Nanobody interface edits against a Dietzia DUF488 family protein

The target is a DUF488 family protein from Dietzia, with the sequence: MSVSCLRVHDLVSGEVDPGGAHVVLVDRLWPRGVSKESFDHDEWCKDVAPSDDLRREFHHGEVDFDRFAERYREELSRNPAADEVARLTALATDGDLVLAYSAQDTEHNNAVVLADEIRANAR

The starting nanobody (VHH), numbered sequentially along the chain, is: EVQLVESGGGQVETGGSLRLSCQASGSLSRLNVVAWFRQRPGKEREFVATITSSNGETTYGSSVKGRFTISRDNAKSTVYLQMNSLKPEDTAVYYCYALRRRIESWGQGTQVTVSS

In silico complex, binder last:
Amino acid sequence: MSVSCLRVHDLVSGEVDPGGAHVVLVDRLWPRGVSKESFDHDEWCKDVAPSDDLRREFHHGEVDFDRFAERYREELSRNPAADEVARLTALATDGDLVLAYSAQDTEHNNAVVLADEIRANAR
Amino acid sequence: EVQLVESGGGQVETGGSLRLSCQASGSLSRLNVVAWFRQRPGKEREFVATITSSNGETTYGSSVKGRFTISRDNAKSTVYLQMNSLKPEDTAVYYCYALRRRIESWGQGTQVTVSS
């Protein structure tokens, strides 16, 4: 099992190679300035993205990352997100899963929280 | 934890079809996802297909897409894997898998053998 988080812009530029991994865009909004033809991905899973309100609050600095992560985990515990997290967990059990995201901060973003949830489901 | 019992395995010629069944001990609606995995001789276990509980969304491994179909019958608490156009490389033990939150359940497996 391998779950990694890679920036969309790094995937599109070729800076990173996802190999044979299953690549899932996990943002609610399509990445700005990225054409559909330029981004080789297997699926766009909006249902696991943070709600618009939570995304805006985090972007505007109204909540810090720890509070964002806490609220996002609560969102992930409810359907349809909960089923999608379980589906991604099953895909990651037997292969490599890449969670693609557009945020510039590589340590404090939605993909990192989601990856932790998938890893926790796996044992 | 849910009990999962697979059935429907057996021997079939290349080009043939089989349908596997996975019966769960409780309601399928209480699970987040049910999946099939397989382990080919001398290989690591690999993903075959998933179906989600709430909306029936399906996902397939690249080697089986277009040939295999996962489906469910909630009234019978059963998930199926219809396998068509079988090839010798589909020979494997097939395992049913279910996940609810952080609780994984695996079946004991059923053997499928595809002869040349």
């Amino acid at each position: 099992m391998s779950v990694s988080c890679l920036r969309v812009h790094d995937l599109v530029s070729g800076e990173v190679d996802p190999g044979g991994a299953h690549v899932v865009l996990v943002d609610r909004l399509w990445p700005r300035g990225v054409s559909k033809e330029s981004f080789d991905h297997d699926e766009w899973c909006k249902d696991v993205a943070p709600s618009d309100d939570l995304r805006r609050e985090f972007h505007h600095g109204e909540v810090d990352f720890d509070r964002f992560a806490e609220r996002y985990r609560e969102e992930l515990s409810r359907n349809p997100a909960a089923d999608e997290v379980a589906r991604l967990t099953a895909l990651a059990t037997d292969g490599d899963l890449v969670l693609a995201y557009s945020a510039q901060d590589t340590e404090h973003n939605n993909a990192v929280v989601l990856a932790d949830e998938i890893r926790a489901n796996a044992r | 934890e849910v009990q999962l019992v697979e059935s429907g395995g057996g021997q079939v010629e290349t080009g043939g079809s089989l349908r596997l069944s996975c019966q769960a001990s409780g309601s399928l609606s209480r699970l987040n996802v049910v999946a099939w995995f397989r382990q080919r001789p001398g290989k690591e276990r690999e993903f075959v297909a998933t179906i989600t509980s709430s909306n029936g969304e399906t996902t397939y491994g690249s080697s089986v897409k277009g040939r295999f179909t996962i489906s469910r019958d909630n009234a019978k608490s059963t998930v199926y894997l219809q396998m068509n156009s079988l090839k010798p490389e589909d020979t494997a033990v097939y395992y049913c898998y279910a996940l609810r939150r952080r609780i994984e359940s695996w079946g004991q497996g059923t053997q499928v053998t595809v002869s040349s």

All structures here are computer models, and all effects on binding are predicted from them rather than measured.

Taken on its own, Thr59Gly is predicted to strongly disfavor binding relative to the starting design. Thr59, in the binder's CDR2, hydrogen-bonds to target Arg87 and rests against target Leu91. Glycine has no side chain to do either job and also makes the backbone more flexible, which may be why the variant cannot be placed reliably on the target. The starting design remains the current lead.

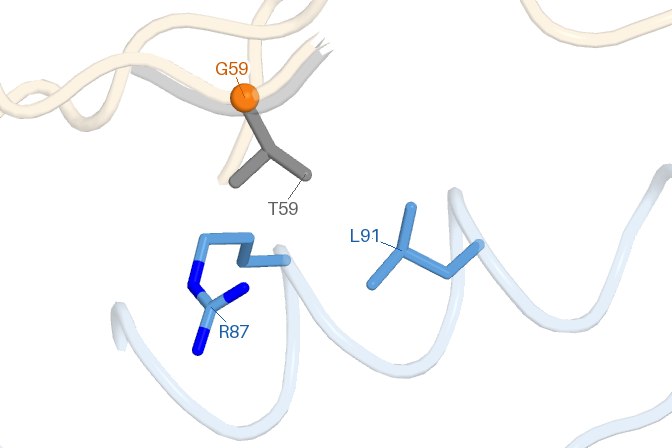
Thr59Gly is overlaid on the earlier pose, with the old side chain gray, the new residue orange, and target Arg87 and Leu91 blue. The close-ups each come from a single predicted structure, whose polar contacts are dashed; only those that persist from model to model count as bonds in the text.

In the Ser53Arg/Ser54Arg/Glu104Gly variant, predicted recognition of the target is far poorer. In the current lead, CDR2 Ser53 grazes target Asp83, Ser54 makes side-chain and backbone hydrogen bonds with that aspartate, and CDR3 Glu104 forms a salt bridge with target Arg123. The variant has no dependable binding geometry. Crowding around Asp83 and loss of the salt bridge are both plausible causes, but they cannot be separated. None of the edits is kept.

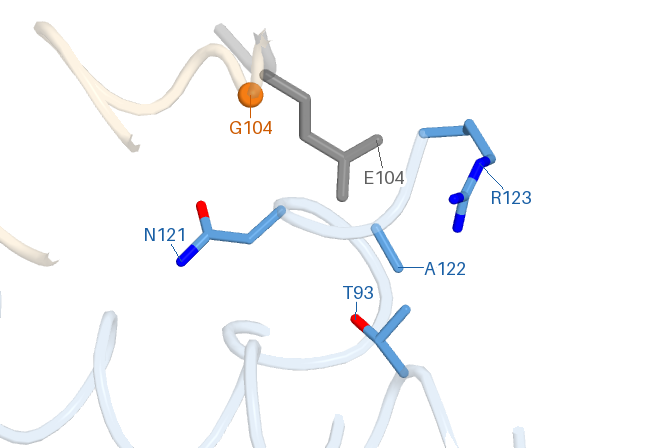
Glu104Gly is laid onto the earlier pose beside target Thr93, Asn121, Ala122 and Arg123.

For Val33Trp, the computed result is a large loss of binding relative to the current lead. Val33 in CDR1 sits against Ala86 on a target helix. The variant settles into no convincing pose, suggesting that the close approach to this helix leaves too little room for an indole ring. Valine stays.

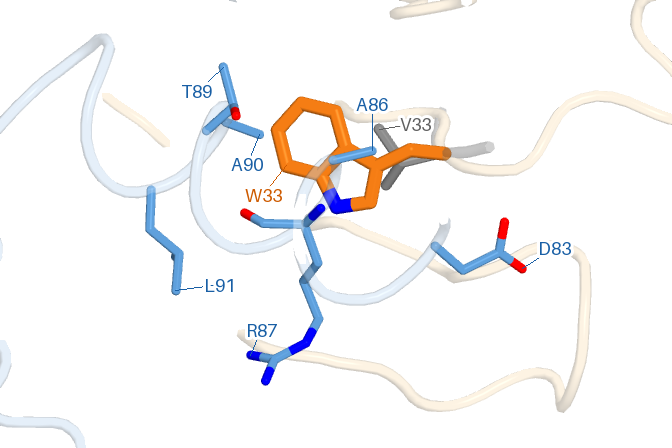
Val33Trp is superimposed on the earlier pose near target Ala86, Arg87 and Ala90.

Ser54Tyr is expected to leave the nanobody much less able to bind the target. The small hydroxyl side chain of Ser54 suits hydrogen bonding to target Asp83 at close range. Tyrosine also has a hydroxyl, but carries it at the far end of a rigid ring, probably too far out to reproduce that arrangement. No trustworthy complex emerges, and the edit is dropped.

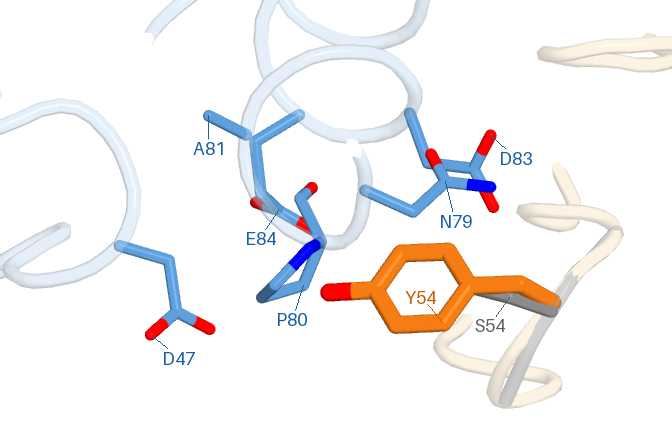
Ser54Tyr is placed on the earlier pose near target Asn79, Pro80, Asp83 and Glu84.

With Thr52Leu, predicted binding goes down sharply. Thr52 in CDR2 lies against target Asp83 and Arg87, which are one helical turn apart. Leucine is longer and wholly nonpolar, so it may fit badly against this charged pair, although the variant's placement is too uncertain to show that. The current lead is unchanged.

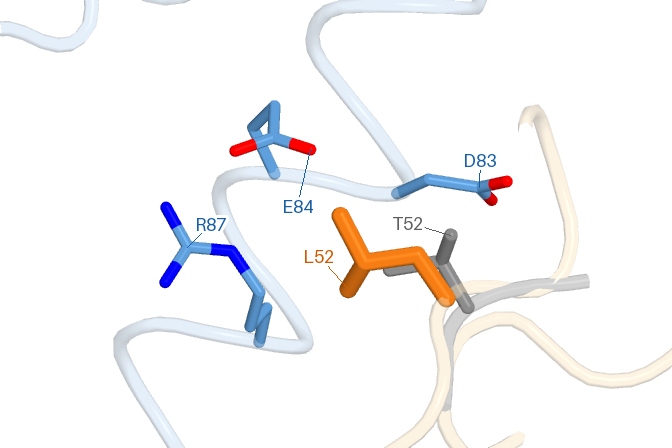
Thr52Leu is overlaid on the earlier pose with target Asp83, Glu84 and Arg87.

The design with Glu104Gln is a stronger predicted binder than the current lead. This CDR3 position gives up its salt bridge with target Arg123, and the glutamine instead leans on target Ala122 and hydrogen-bonds to its backbone. Unlike a carboxylate, an amide can donate a hydrogen bond, and a backbone partner at the end of a helix may be steadier than an arginine side chain in a loop. The edit is carried forward.

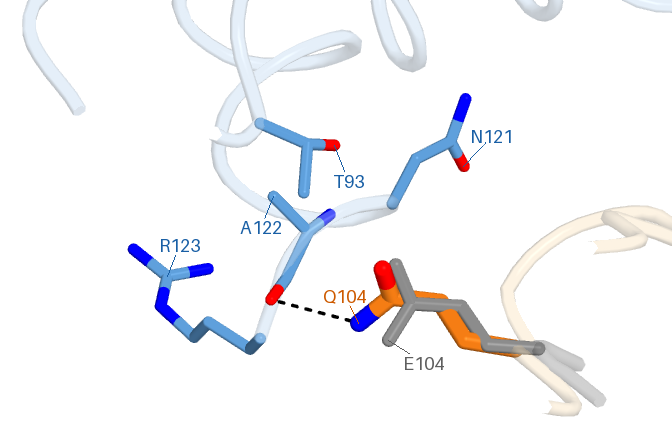
Glu104Gln is shown with target Thr93, Asn121, Ala122 and Arg123.

Taken together, Val33Leu/Ser54Gln/Glu57Asn appear in the predictions to disfavor binding heavily. Binder Leu33 still touches target Ala86. Gln54 lies against target Asn79 and Asp83 and retains the backbone hydrogen bond with Asp83, but loses the one made by the serine side chain. In the same loop, Asn57 hydrogen-bonds to target Glu84, removing a like-charge pairing at the cost of the salt bridge and packing with target Arg87. Binder Leu99 also loses contact with target Asn121. A weaker hold on Asp83 and Arg87 is a likely explanation, though no edit is isolated, and the set is discarded.

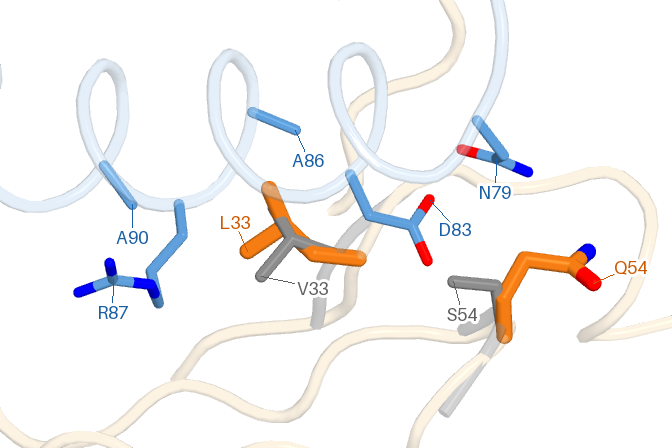
Ser54Gln and Val33Leu are shown with target Asn79, Asp83, Ala86, Arg87 and Ala90.

In the Val34Met variant, modelled recognition of the target is better. Neither valine nor methionine at this CDR1 position makes a consistent contact with the target, so the contacts do not explain the gain. This position usually points into the core of a nanobody, and an indirect effect on loop shape is possible. Met34 joins Gln104 in the current lead.

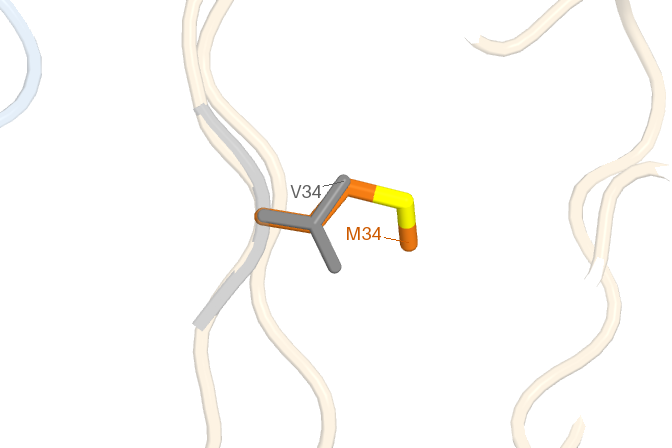
Val34Met is shown with no target residue near enough to be drawn.

For Val33Pro/Ser54Ala/Leu99Ile, the predicted result is a large loss against the current lead. Before the edits, binder Val33 touches target Ala86, Ser54 bonds to target Asp83, and CDR3 Leu99 nestles against target Ala86, Thr89 and Asn121. Proline constrains the backbone, alanine lacks the hydroxyl, and isoleucine branches closer to the main chain. Any of these could account for the lack of a well-defined complex, and none is retained.

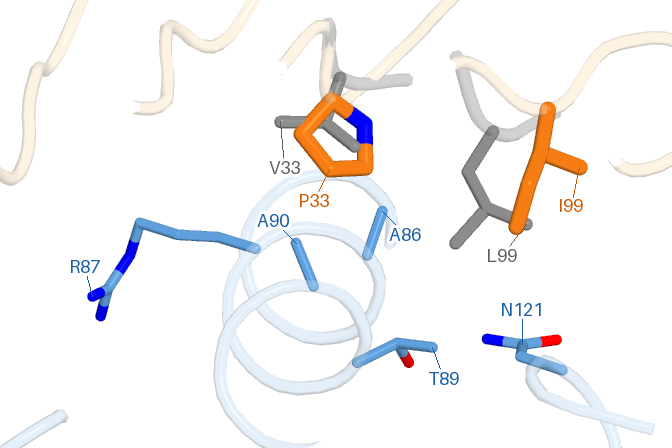
Leu99Ile and Val33Pro are laid onto the earlier pose near target Ala86, Thr89 and Asn121.

Arg30Asn/Arg102Tyr/Ile103Val is expected to leave the nanobody better able to bind the target. In CDR3, Arg102 forms a salt bridge with target Glu117 and lies along target Ala120 and Asn121. Tyr102 keeps that packing, extends it to Glu117, replaces the salt bridge with a hydrogen bond, and adds a backbone hydrogen bond with Asn121. Binder Arg101 also gains contact with target Ser77. Positions 30 in CDR1 and 103 in CDR3 have no lasting target contact before or after. A ring lying along the helix is an attractive explanation, but this design cannot assign the credit. All three edits enter the current lead.

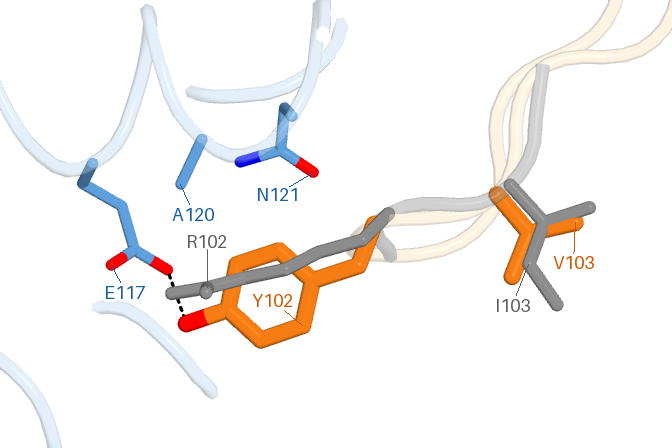
Arg102Tyr and Ile103Val are shown with target Glu117, Ala120 and Asn121.

With Ser54Asp, computed binding falls steeply. The edit replaces a hydroxyl that can donate a hydrogen bond to target Asp83 with a carboxylate that would be expected to repel it. That mismatch probably explains why no reliable pose is found. Serine stays in the current lead.

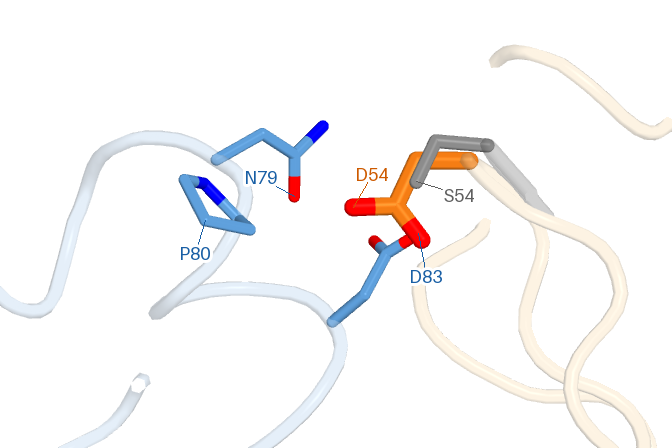
Ser54Asp is superimposed on the earlier pose beside target Asn79, Pro80 and Asp83.

The design with Val33Ala is comparable to the current lead in predicted binding. Alanine still reaches target Ala86, while nearby contacts rearrange: binder Asn32 shifts its packing from target Ala86 to Ala82, binder Phe47 picks up target Ala90, and binder Thr50 meets target Arg87. Position 33 thus seems to tolerate a smaller side chain much more readily than a bulky one. With no clear gain, valine is retained.

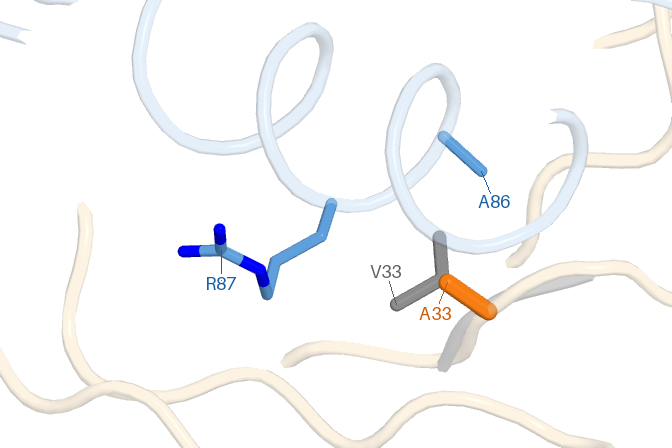
Val33Ala is shown with target Ala86 and Arg87.

As a set, Asn32Lys/Ser54Lys/Thr59Tyr is predicted to strongly disfavor binding. CDR1 Asn32 hydrogen-bonds to target Asp83 and touches both it and Ala86. Binder Ser54 shares that aspartate, and Thr59 engages target Arg87 and Leu91. The variant's position on the target is unresolved. Although lysines complement Asp83 in charge, they may be too long to replace short hydrogen-bonding groups, and the tyrosine may add crowding. The edits are not adopted.

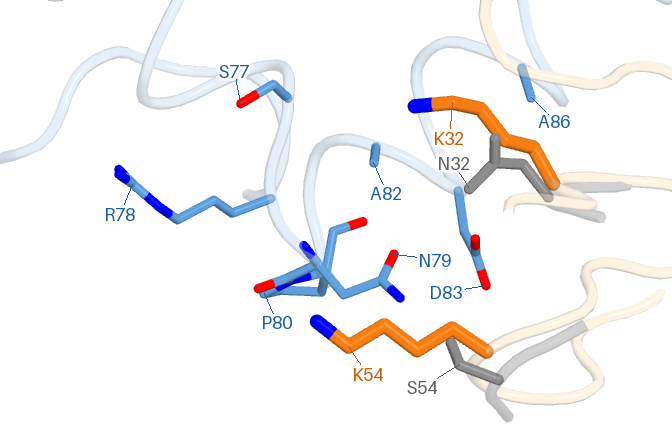
Asn32Lys and Ser54Lys are overlaid on the earlier pose near target Asn79, Ala82, Asp83 and Ala86.

In the Asn32Val/Thr52Arg/Tyr102Ser variant, recognition of the target is predicted to be much poorer, and no credible pose is obtained. Valine cannot reproduce the asparagine's hydrogen bond to target Asp83, arginine brings bulk and positive charge next to target Arg87, and serine removes the ring that covers target Glu117, Ala120 and Asn121. Each could contribute to the loss, and the current lead stands.

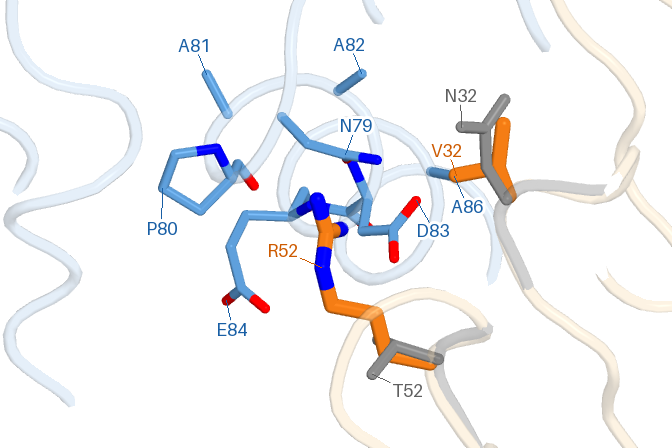
Thr52Arg and Asn32Val are placed on the earlier pose near target Ala82, Asp83, Glu84 and Ala86.

For Ser53Ile/Glu57Tyr/Arg100Ala, the modelled result is a loss of binding relative to the current lead. Binder Ser53 by now has a backbone hydrogen bond with target Asp83, whereas Ile53 makes no regular contact. Tyr57 still lies against target Arg87 but cannot form the salt bridge, and CDR3 position 100 only brushes target Asn121 either way. Binder Val33 gains contact with Arg87 while Thr52 loses it, and target Asp83 loses its packing with Asn32 and its backbone hydrogen bond with Ser54. The pattern suggests that CDR2 sits more loosely on the helix. These edits are left out.

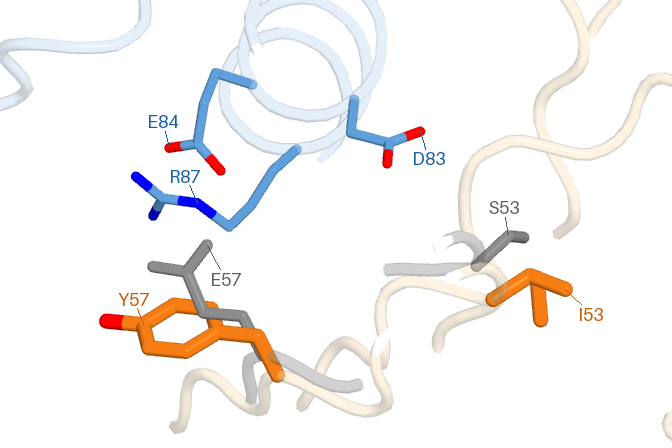
Glu57Tyr and Ser53Ile are shown with target Asp83, Glu84 and Arg87.

With Tyr102Asn, predicted binding drops a long way. Asparagine touches only target Asn121, losing the tyrosine's hydrogen bonds and its packing against target Glu117 and Ala120. Neighbors are affected too: binder Leu99 leaves Asn121, and Arg101 loses both its contact with target Ser77 and its salt bridge with Glu117. This single edit suggests that a large side chain at 102 both spans the helix surface and helps position CDR3. Tyrosine is kept.

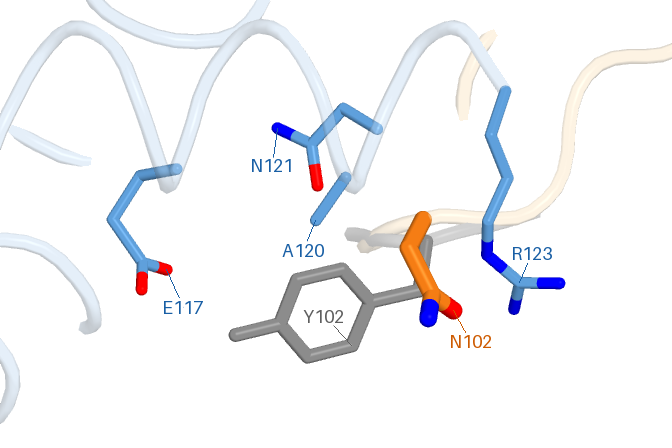
Tyr102Asn is shown with target Glu117, Ala120, Asn121 and Arg123.

The best design overall carries Arg30Asn/Val34Met/Arg102Tyr/Ile103Val/Glu104Gln. It is predicted to bind far better than the starting nanobody, and its interface is modelled with confidence. Its sequence is: EVQLVESGGGQVETGGSLRLSCQASGSLSNLNVMAWFRQRPGKEREFVATITSSNGETTYGSSVKGRFTISRDNAKSTVYLQMNSLKPEDTAVYYCYALRRYVQSWGQGTQVTVSS

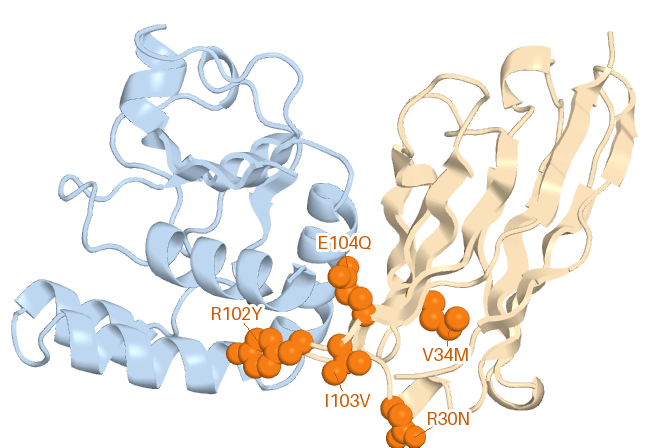
The final complex is shown with the target pale blue, the binder pale orange, and the side chains that differ from the start as orange spheres.

Against this target, the predictions favor short polar side chains around target Asp83 and Arg87. Binder Asn32, Ser53 and Ser54 hydrogen-bond with the aspartate, Thr52 lies against both residues, and Glu57 and Thr59 hold the arginine by a salt bridge and a hydrogen bond. Further along that helix, target Ala86, Thr89, Ala90, Leu91 and Thr93 are covered by a small nonpolar residue at binder position 33 (valine or alanine), by Leu99, and by the aromatic Phe37, Phe47, Tyr97 and Trp106, while binder Arg45 pairs with target Asp94. Those aromatics and Arg45 are never edited, so their importance is inferred from contacts alone.

On the target helix bearing Glu117 and Ala122, the predictions favor tyrosine at binder position 102, flanked by Arg101, and a neutral amide over an acid at 104. Methionine is preferred to valine at 34, for reasons the contacts do not reveal. The single edits argue against great bulk at 33, leucine at 52, an aromatic or acidic residue at 54, glycine at 59, and a short side chain such as asparagine at 102. Combined edits also caution against placing long cationic side chains by target Asp83, where the predictions appear to favor close-fitting hydrogen bonds over opposite charge alone.